# Mutating a minibinder against a bacterial phosphotyrosine protein phosphatase I domain-containing protein

Target sequence: MKKVLVVCTGNSCRSQMVEGFLCNLGFDVKSAGVESHGLNPYAVKVMKEINIDISTHKSKTINTLEIGVFDIMITVCDSAKETCPNILSITTKIHKSFKDPATASGSYDEKLQLYREVRDQIDIFCRQFSNEYSSVE

Starting binder: RIRRLRDPISELERLYRRYRRDDDRERAWREVKRLMRRLIERYGLEEARPILEYDDEGDRDDIFELLLDILRDYIRRW

The predicted pose of the binder on its target:
């Protein structure tokens, strides 16, 4: 079974959503950040709307993980791709940039809508990922 | 019974009004966290748990609205 590492800058929103979706699809997945910014409560809210509970997830840095056990690394923001250490033991590296929903402006409803849109884009990516890697068996 | 489930919404709305009008905004914010801790323990409202560690002062008005949404969703499920 392939082990997946998902990396974002702060491990608060986008990488946590990817972890939630991939775990729900049956993958052995962990997420981490270059930094630890805490779990984003808006991310928890919008994931719960589609019945994926990430409320117990922890924001953590890459150096808290044993990196050598991972087969696939997914970077989900451009700054993580640039600042993440080059990990030679991981031979499959995938990059898919998603907009940072924390940059939203406007009313609460408008901000929440951006979190939902990013969540839905991540859902599509994770389903495509699952199809590609489950078929490689 | 339904009225008991609505009491947290009214209490949160009261705390939000205090937060906006009261010079002691940090005290009102501490009371929000205390309320959320009680709701997590009593009703299993785990969606609110990240709030206990979240401390971005510039985002607190949005957090009040988020917590109201969480509570309203919770009441609909019961």
């Amino acid at each position: 079974m392939k082990k997946v590492l998902v990396v974002c800058t702060g491990n608060s929103c986008r990488s946590q959503m990817v972890e939630g979706f991939l775990c729900n699809l049956g993958f052995d997945v962990k997420s981490a950040g270059v930094e630890s910014h805490g779990l984003n409560p808006y991310a928890v809210k919008v994931m719960k709307e589609i019945n994926i509970d990430i409320s117990t997830h922890k924001s953590k840095t890459i150096n808290t993980l044993e990196i050598g056990v991972f087969d696939i690394m997914i970077t989900v923001c451009d700054s993580a791709k640039e600042t993440c250490p080059n990990i030679l033991s991981i031979t499959t590296k995938i990059h898919k940039s998603f907009k940072d929903p924390a940059t939203a402006s406007g009313s609460y409803d408008e901000k929440l809508q951006l979190y939902r849109e990013v969540r839905d884009q991540i859902d599509i990516f994770c389903r495509q990922f699952s199809n590609e890697y489950s078929s490689v068996e | 019974r339904i009225r008991r489930l609505r009491d947290p919404i009214s209490e949160l709305e009261r705390l939000y009004r205090r937060y906006r009008r009261d010079d002691d905004r940090e005290r009102a914010w501490r009371e929000v966290k205390r309320l959320m801790r009680r709701l997590i323990e009593r009703y299993g409202l785990e969606e609110a748990r990240p709030i206990l560690e979240y401390d971005d002062e510039g985002d607190r008005d949005d957090i009040f609205e988020l917590l109201l949404d969480i509570l309203r969703d919770y009441i609909r499920r019961w």

All structures and binding outcomes here are predictions, with no affinity measurements behind them.

## Design 1

Problem. In the binder, Glu47 touches target Val44 and Lys48, Pro50 touches target Leu39 and Pro41, and Leu66 lies against target Pro41, Tyr42, Lys45 and Tyr108. What does Glu47Trp+Pro50Asn+Leu66Gln do?

Solution. Predicted affinity falls sharply, and no reliable complex emerges. A polar amide probably suits Leu66's largely nonpolar surroundings poorly, though any of the mutations could be responsible.

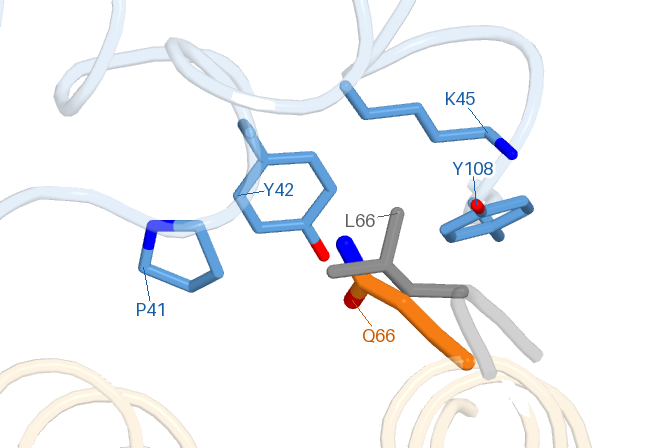
Leu66Gln near target Pro41, Tyr42, Lys45 and Tyr108, with the old side chain gray, the new orange and target residues blue. Dashes in these pictures mark polar contacts in a single prediction; a bond that most other predictions lack is treated as absent in the text.

## Design 2

Problem. Binder Ile51, Ile63 and Glu65 meet target Pro41, Tyr42 and Tyr108, respectively. How does Ile51Ala+Ile63Ser+Glu65Tyr fare?

Solution. The modelled interface deteriorates badly, leaving the binder's placement uncertain. Shrinking both isoleucines may strip nonpolar cover from the target's rings.

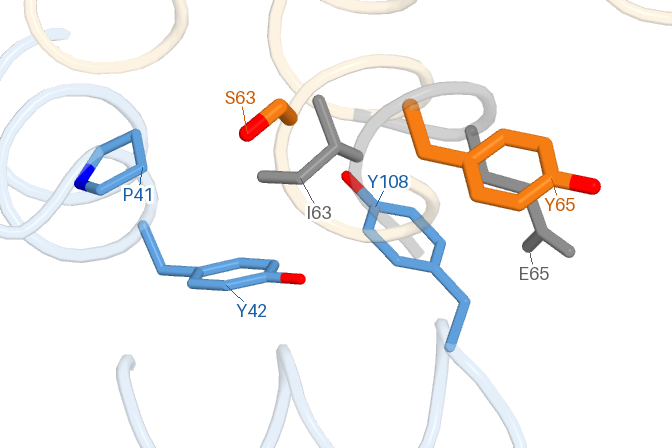
Glu65Tyr and Ile63Ser, overlaid on the parent pose, near target Pro41, Tyr42 and Tyr108.

## Design 3

Problem. Glu47Met+Asp59Trp+Leu66Met replaces binder Glu47 and Leu66 again, along with loop residue Asp59, which hydrogen-bonds to target Tyr42. What follows?

Solution. Predicted affinity holds about level, and the parent sequence stays. Met47 keeps target Lys48 but loses Val44, Trp59 lies against target Pro41 and Tyr42, and Met66 retains leucine's partners except Lys45. Flexible, nonpolar methionine seems a tolerable substitute at 66.

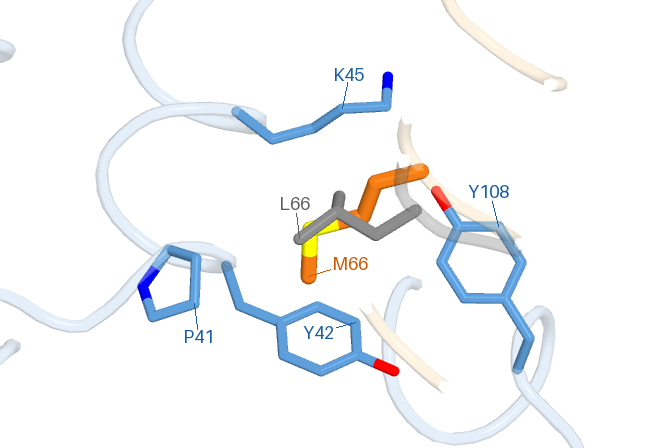
Leu66Met among target Pro41, Tyr42, Lys45 and Tyr108.

## Design 4

Problem. Binder Glu46 grazes target Ser55, while Glu65 and Leu66 share target Tyr108. What is expected of Glu46Gln+Glu65Arg+Leu66Phe?

Solution. The combination is expected to hurt greatly and yields no dependable pose. A rigid phenylalanine ring may crowd a site that accepts leucine or methionine.

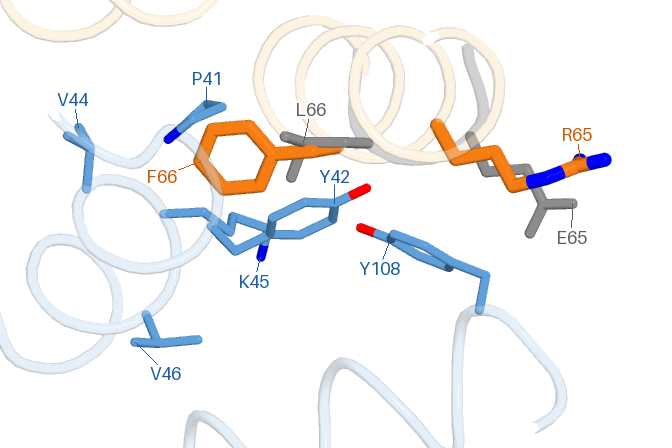
Leu66Phe and Glu65Arg, overlaid on the parent pose, near target Pro41, Tyr42, Lys45 and Tyr108.

## Design 5

Problem. Binder Glu47 touches target Val44 and Lys48; Glu65 and Asp69 touch target Tyr108, the aspartate through a hydrogen bond. Does Glu47Asn+Glu65Ile+Asp69Ile help or hurt?

Solution. Predicted affinity falls steeply, with no convincing docking. Isoleucine cannot supply that hydrogen bond, and removing acids may weaken attraction to the target's lysines.

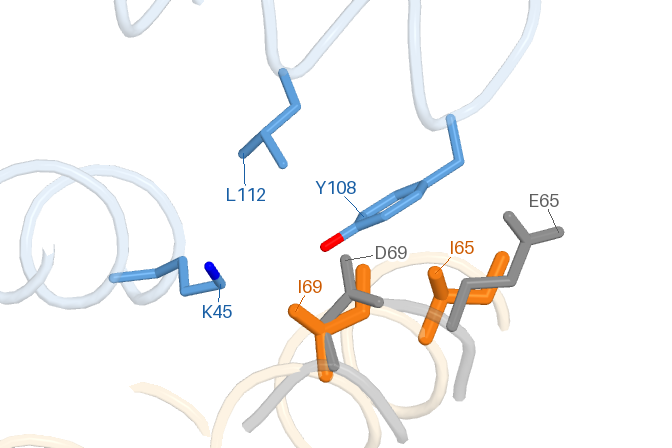
Asp69Ile and Glu65Ile, overlaid on the parent pose, near target Lys45, Tyr108 and Leu112.

## Design 6

Problem. Binder Tyr54 rests against target Pro41, whereas Asp22 and Leu67 make no lasting target contact. What does Asp22Gly+Tyr54Ile+Leu67Ile do?

Solution. The modelled interface deteriorates severely, and the arrangement becomes uncertain. Aromatic rings pair well with proline, so losing Tyr54 may matter, although the other mutations could disturb the fold.

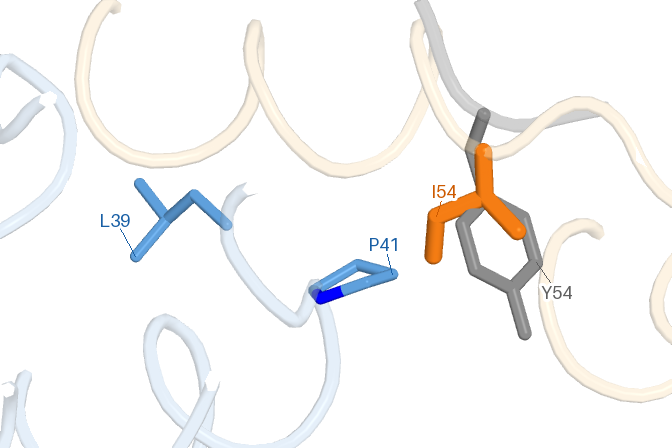
Tyr54Ile, overlaid on the parent pose, near target Leu39 and Pro41.

## Design 7

Problem. On the binder's fourth helix, Ile63 touches target Tyr42, while Glu65 and Asp69 meet target Tyr108. How does Ile63Met+Glu65Leu+Asp69Trp fare?

Solution. Predicted affinity rises markedly, and this becomes the parent sequence. Met63 reaches target Pro41 as well as Tyr42, and Leu65 lies against Tyr108. Trp69 gives up the hydrogen bond and lies along target Lys45 and Lys48, while binder Glu47 gains a salt bridge to Lys48. Better nonpolar coverage plausibly outweighs the losses, including binder Asp73's salt bridge to Lys45, but no mutation can be credited alone.

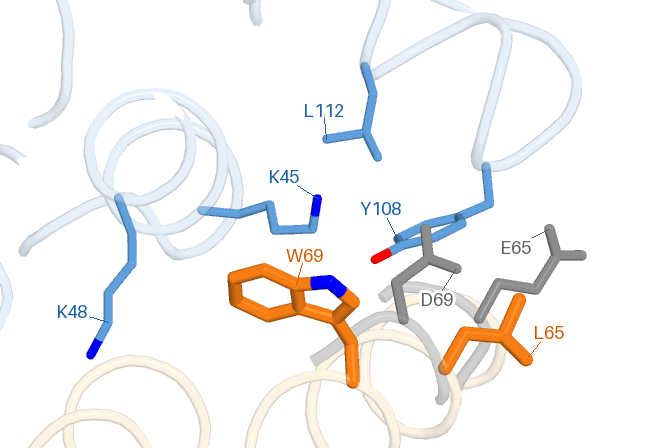
Asp69Trp and Glu65Leu near target Lys45, Lys48, Tyr108 and Leu112.

## Design 8

Problem. Binder Pro50 now touches target Leu39, Pro41, Val44 and Ser55; Asp59 bonds with target Tyr42 and Lys111; Leu65 meets target Tyr108. What follows from Pro50Leu+Asp59Pro+Leu65Val?

Solution. These mutations are expected to hurt badly, and no trustworthy complex forms. Proline may distort the binder's loop, while shorter valine may fall short of Tyr108.

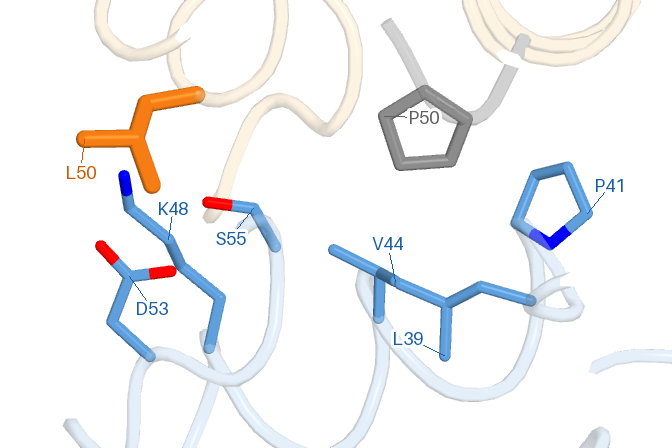
Pro50Leu, overlaid on the parent pose, near target Leu39, Pro41, Val44 and Ser55.

## Design 9

Problem. Binder Pro50 and Ile51 both touch target Pro41, and Leu65 touches target Tyr108. What does Pro50Ala+Ile51Leu+Leu65Arg do?

Solution. Predicted affinity falls a long way. The binder shifts: Leu51 now meets target Tyr108, Ala50 only brushes it, and Arg65 grazes target Pro41. Exchanging leucine for a charged side chain may destabilize the earlier arrangement.

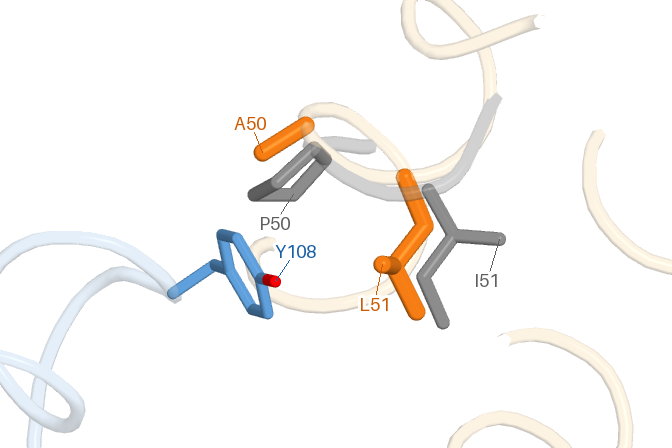
Pro50Ala and Ile51Leu near target Tyr108, with the old binder overlaid on the new pose.

## Design 10

Problem. Binder Tyr54 touches target Pro41, and Trp69 lies along target Lys45 and Lys48. Binder Asp62 hydrogen-bonds to target Tyr42, touches Tyr108 and forms a salt bridge with Lys111. How does Tyr54Phe+Asp62Met+Trp69His fare?

Solution. The modelled interface deteriorates drastically, with no credible placement. Methionine cannot reproduce Asp62's polar bonds, making it a likely contributor.

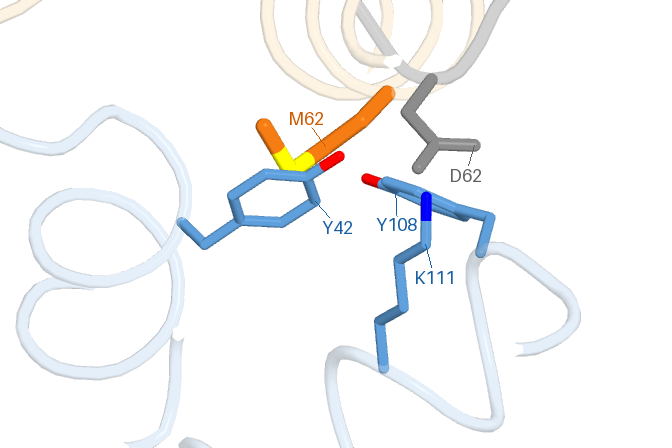
Asp62Met, overlaid on the parent pose, near target Tyr42, Tyr108 and Lys111.

## Design 11

Problem. Binder Ile2 has no steady partner, Pro50 sits against the target patch around Pro41, and Trp69 meets target Lys45 and Lys48. What is expected of Ile2Phe+Pro50Ala+Trp69Asp?

Solution. Predicted affinity rises, and the mutations are carried forward. Phe2 remains unengaged, Ala50 keeps only target Pro41, and Asp69 touches target Lys45 and restores the Tyr108 hydrogen bond. That bond may help, as may alanine's preference for helices. Design 7's gain therefore probably owes more to Met63 or Leu65 than to tryptophan.

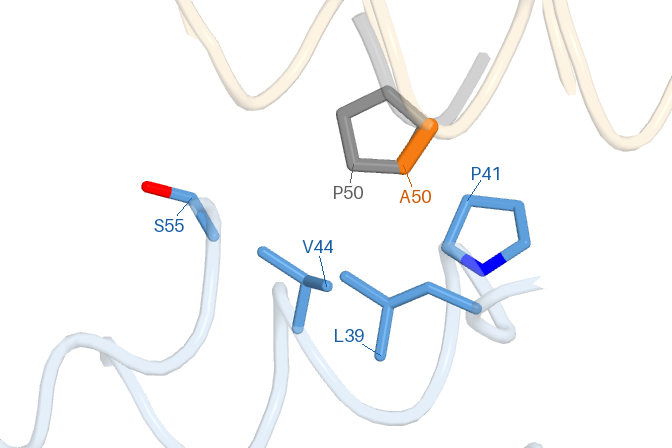
Pro50Ala near target Leu39, Pro41, Val44 and Ser55.

## Design 12

Problem. Binder Asp59 forms a salt bridge with target Lys111, while Ile70 and Trp78 lack steady target contacts. Does Asp59Glu+Ile70Ala+Trp78Gln help or hurt?

Solution. The modelled interface improves, giving a new parent sequence. Glu59 trades the salt bridge for contact with target Tyr42; Ala70 and Gln78 stay unengaged. Binder Leu66 regains Tyr42, and Asp69 forms a salt bridge with target Lys45. These adjustments may explain the gain, though their source is unclear.

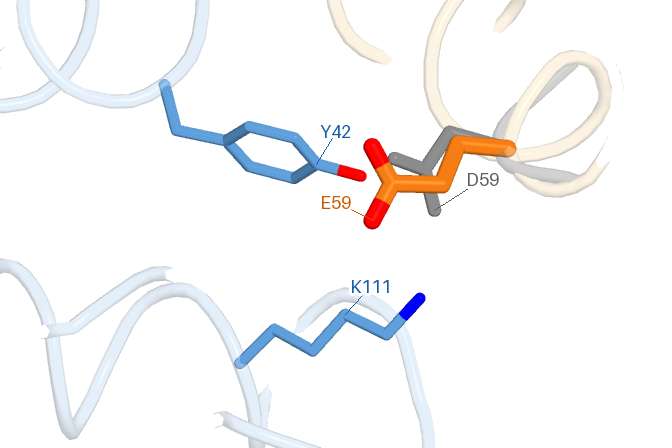
Asp59Glu near target Tyr42 and Lys111.

## Design 13

Problem. Binder Glu46 now touches target Ser55 and Thr56, Ala50 skims target Leu39, Pro41 and Val44, and Leu66 meets target Pro41, Tyr42, Lys45 and Tyr108. What does Glu46Gln+Ala50Gly+Leu66Thr do?

Solution. Predicted affinity falls heavily, and the docking is unreliable. Glycine may loosen the third helix, and small, polar threonine probably underfills leucine's site.

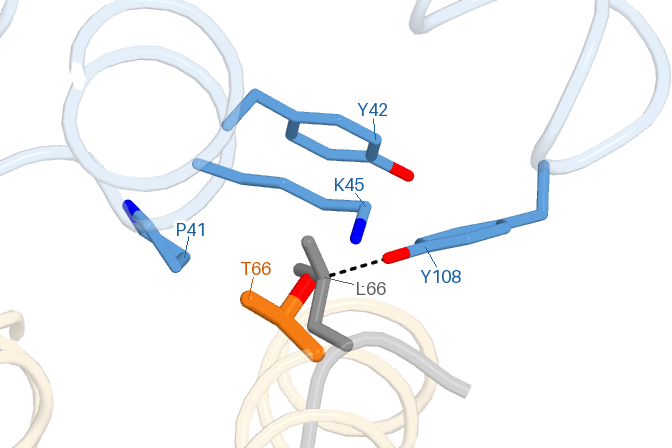
Leu66Thr among target Pro41, Tyr42, Lys45 and Tyr108.

## Design 14

Problem. Binder Glu46 and Ala50 lie by target Ser55 and Pro41, respectively, while Asp69 bonds with target Lys45 and Tyr108. How does Glu46Asp+Ala50His+Asp69Tyr fare?

Solution. The set is expected to hurt substantially, with no well-defined complex. Tyrosine forfeits the salt bridge, but tryptophan's earlier accommodation at 69 suggests that this loss is an incomplete explanation.

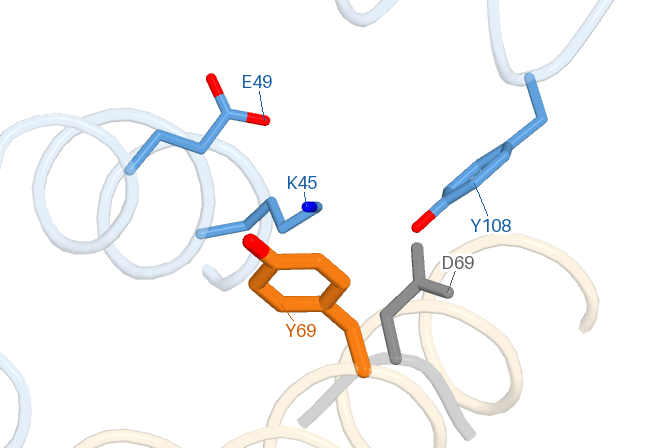
Asp69Tyr, overlaid on the parent pose, near target Lys45, Glu49 and Tyr108.

## Design 15

Problem. Binder Ile51 touches target Pro41, Leu65 and Asp69 meet target Tyr108, and Asp69 also pairs with target Lys45. What follows from Ile51Tyr+Leu65Trp+Asp69Tyr?

Solution. The modelled interface deteriorates greatly, and the binder finds no secure position. Introducing these bulky rings together may overcrowd the contact surface.

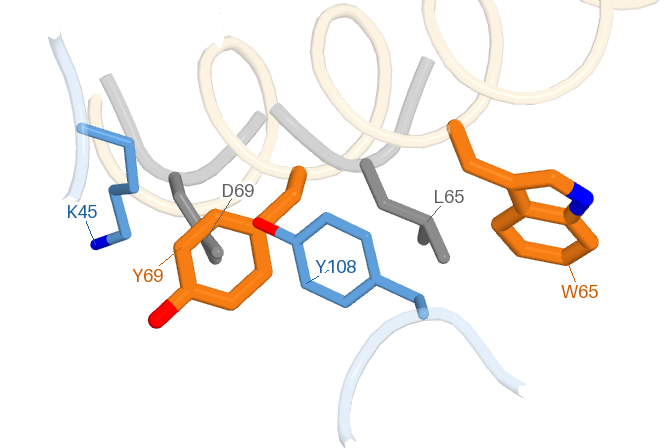
Asp69Tyr and Leu65Trp near target Lys45 and Tyr108.

## Design 16

Problem. Binder Glu59, Asp62 and Leu66 all touch target Tyr42, and Asp62 also pairs with target Lys111. What is expected of Glu59Ala+Asp62Tyr+Leu66Ile?

Solution. Predicted affinity falls sharply, leaving the pose in doubt. As in Design 10, losing the acid at 62 may be costly; isoleucine's branching near the backbone may also fit poorly.

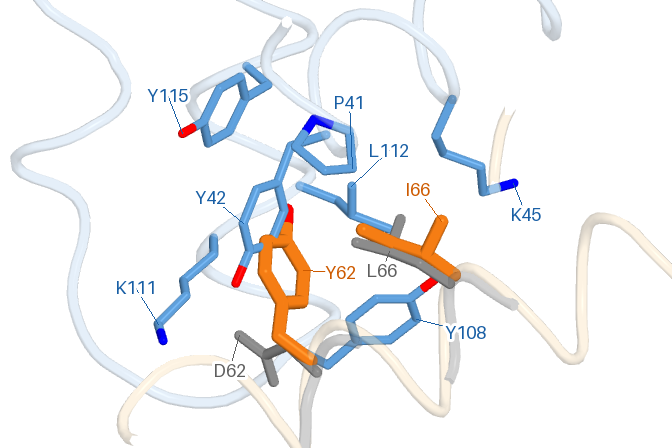
Asp62Tyr and Leu66Ile, overlaid on the parent pose, near target Pro41, Tyr42, Lys45, Tyr108 and Lys111.

## Design 17

Problem. Binder Glu47 forms a salt bridge with target Lys48, Glu59 touches target Tyr42, and Leu66 lies between target Pro41, Tyr42, Lys45 and Tyr108. What does Glu47Met+Glu59Pro+Leu66Ala do?

Solution. The mutations are expected to hurt severely, and no reliable arrangement appears. Since Met47 is tolerated in Design 3, a gap left by alanine or a proline-constrained loop seems the likelier cause.

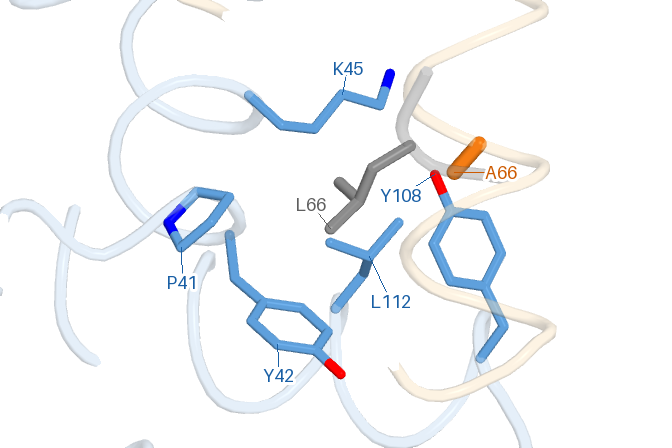
Leu66Ala, overlaid on the parent pose, near target Pro41, Tyr42, Lys45 and Tyr108.

## What the target wants

Design 12 is the best overall, with a confidently modelled interface and predicted affinity far above the start. It carries Ile2Phe+Pro50Ala+Asp59Glu+Ile63Met+Glu65Leu+Ile70Ala+Trp78Gln.

Final binder: RFRRLRDPISELERLYRRYRRDDDRERAWREVKRLMRRLIERYGLEEARAILEYDDEGERDDMFLLLLDALRDYIRRQ

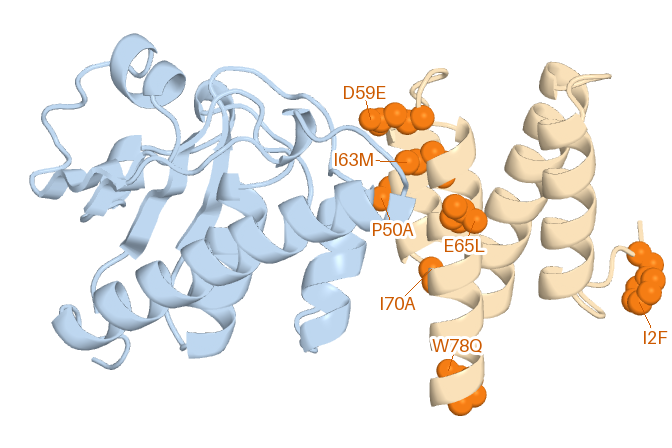
The final complex, with the target pale blue, the binder pale orange and side chains that differ from the start as orange spheres.

The predictions favor nonpolar cover for target Pro41, Tyr42 and Tyr108, supplied by binder Ile51, Tyr54, Met63, Leu65 and Leu66. Around these, they favor acids facing target lysines: binder Glu47 for Lys48, Asp62 for Lys111 and Asp69 for Lys45. The two aspartates also hydrogen-bond to target Tyr42 and Tyr108, respectively. Position 59 accepts varied side chains against Tyr42.

The predictions disfavor replacing binder Asp62, putting proline at 59, placing arginine or aromatics at 65, and exchanging Leu66 for anything tried except methionine. Because the mutations come in groups, each of these preferences remains an inference.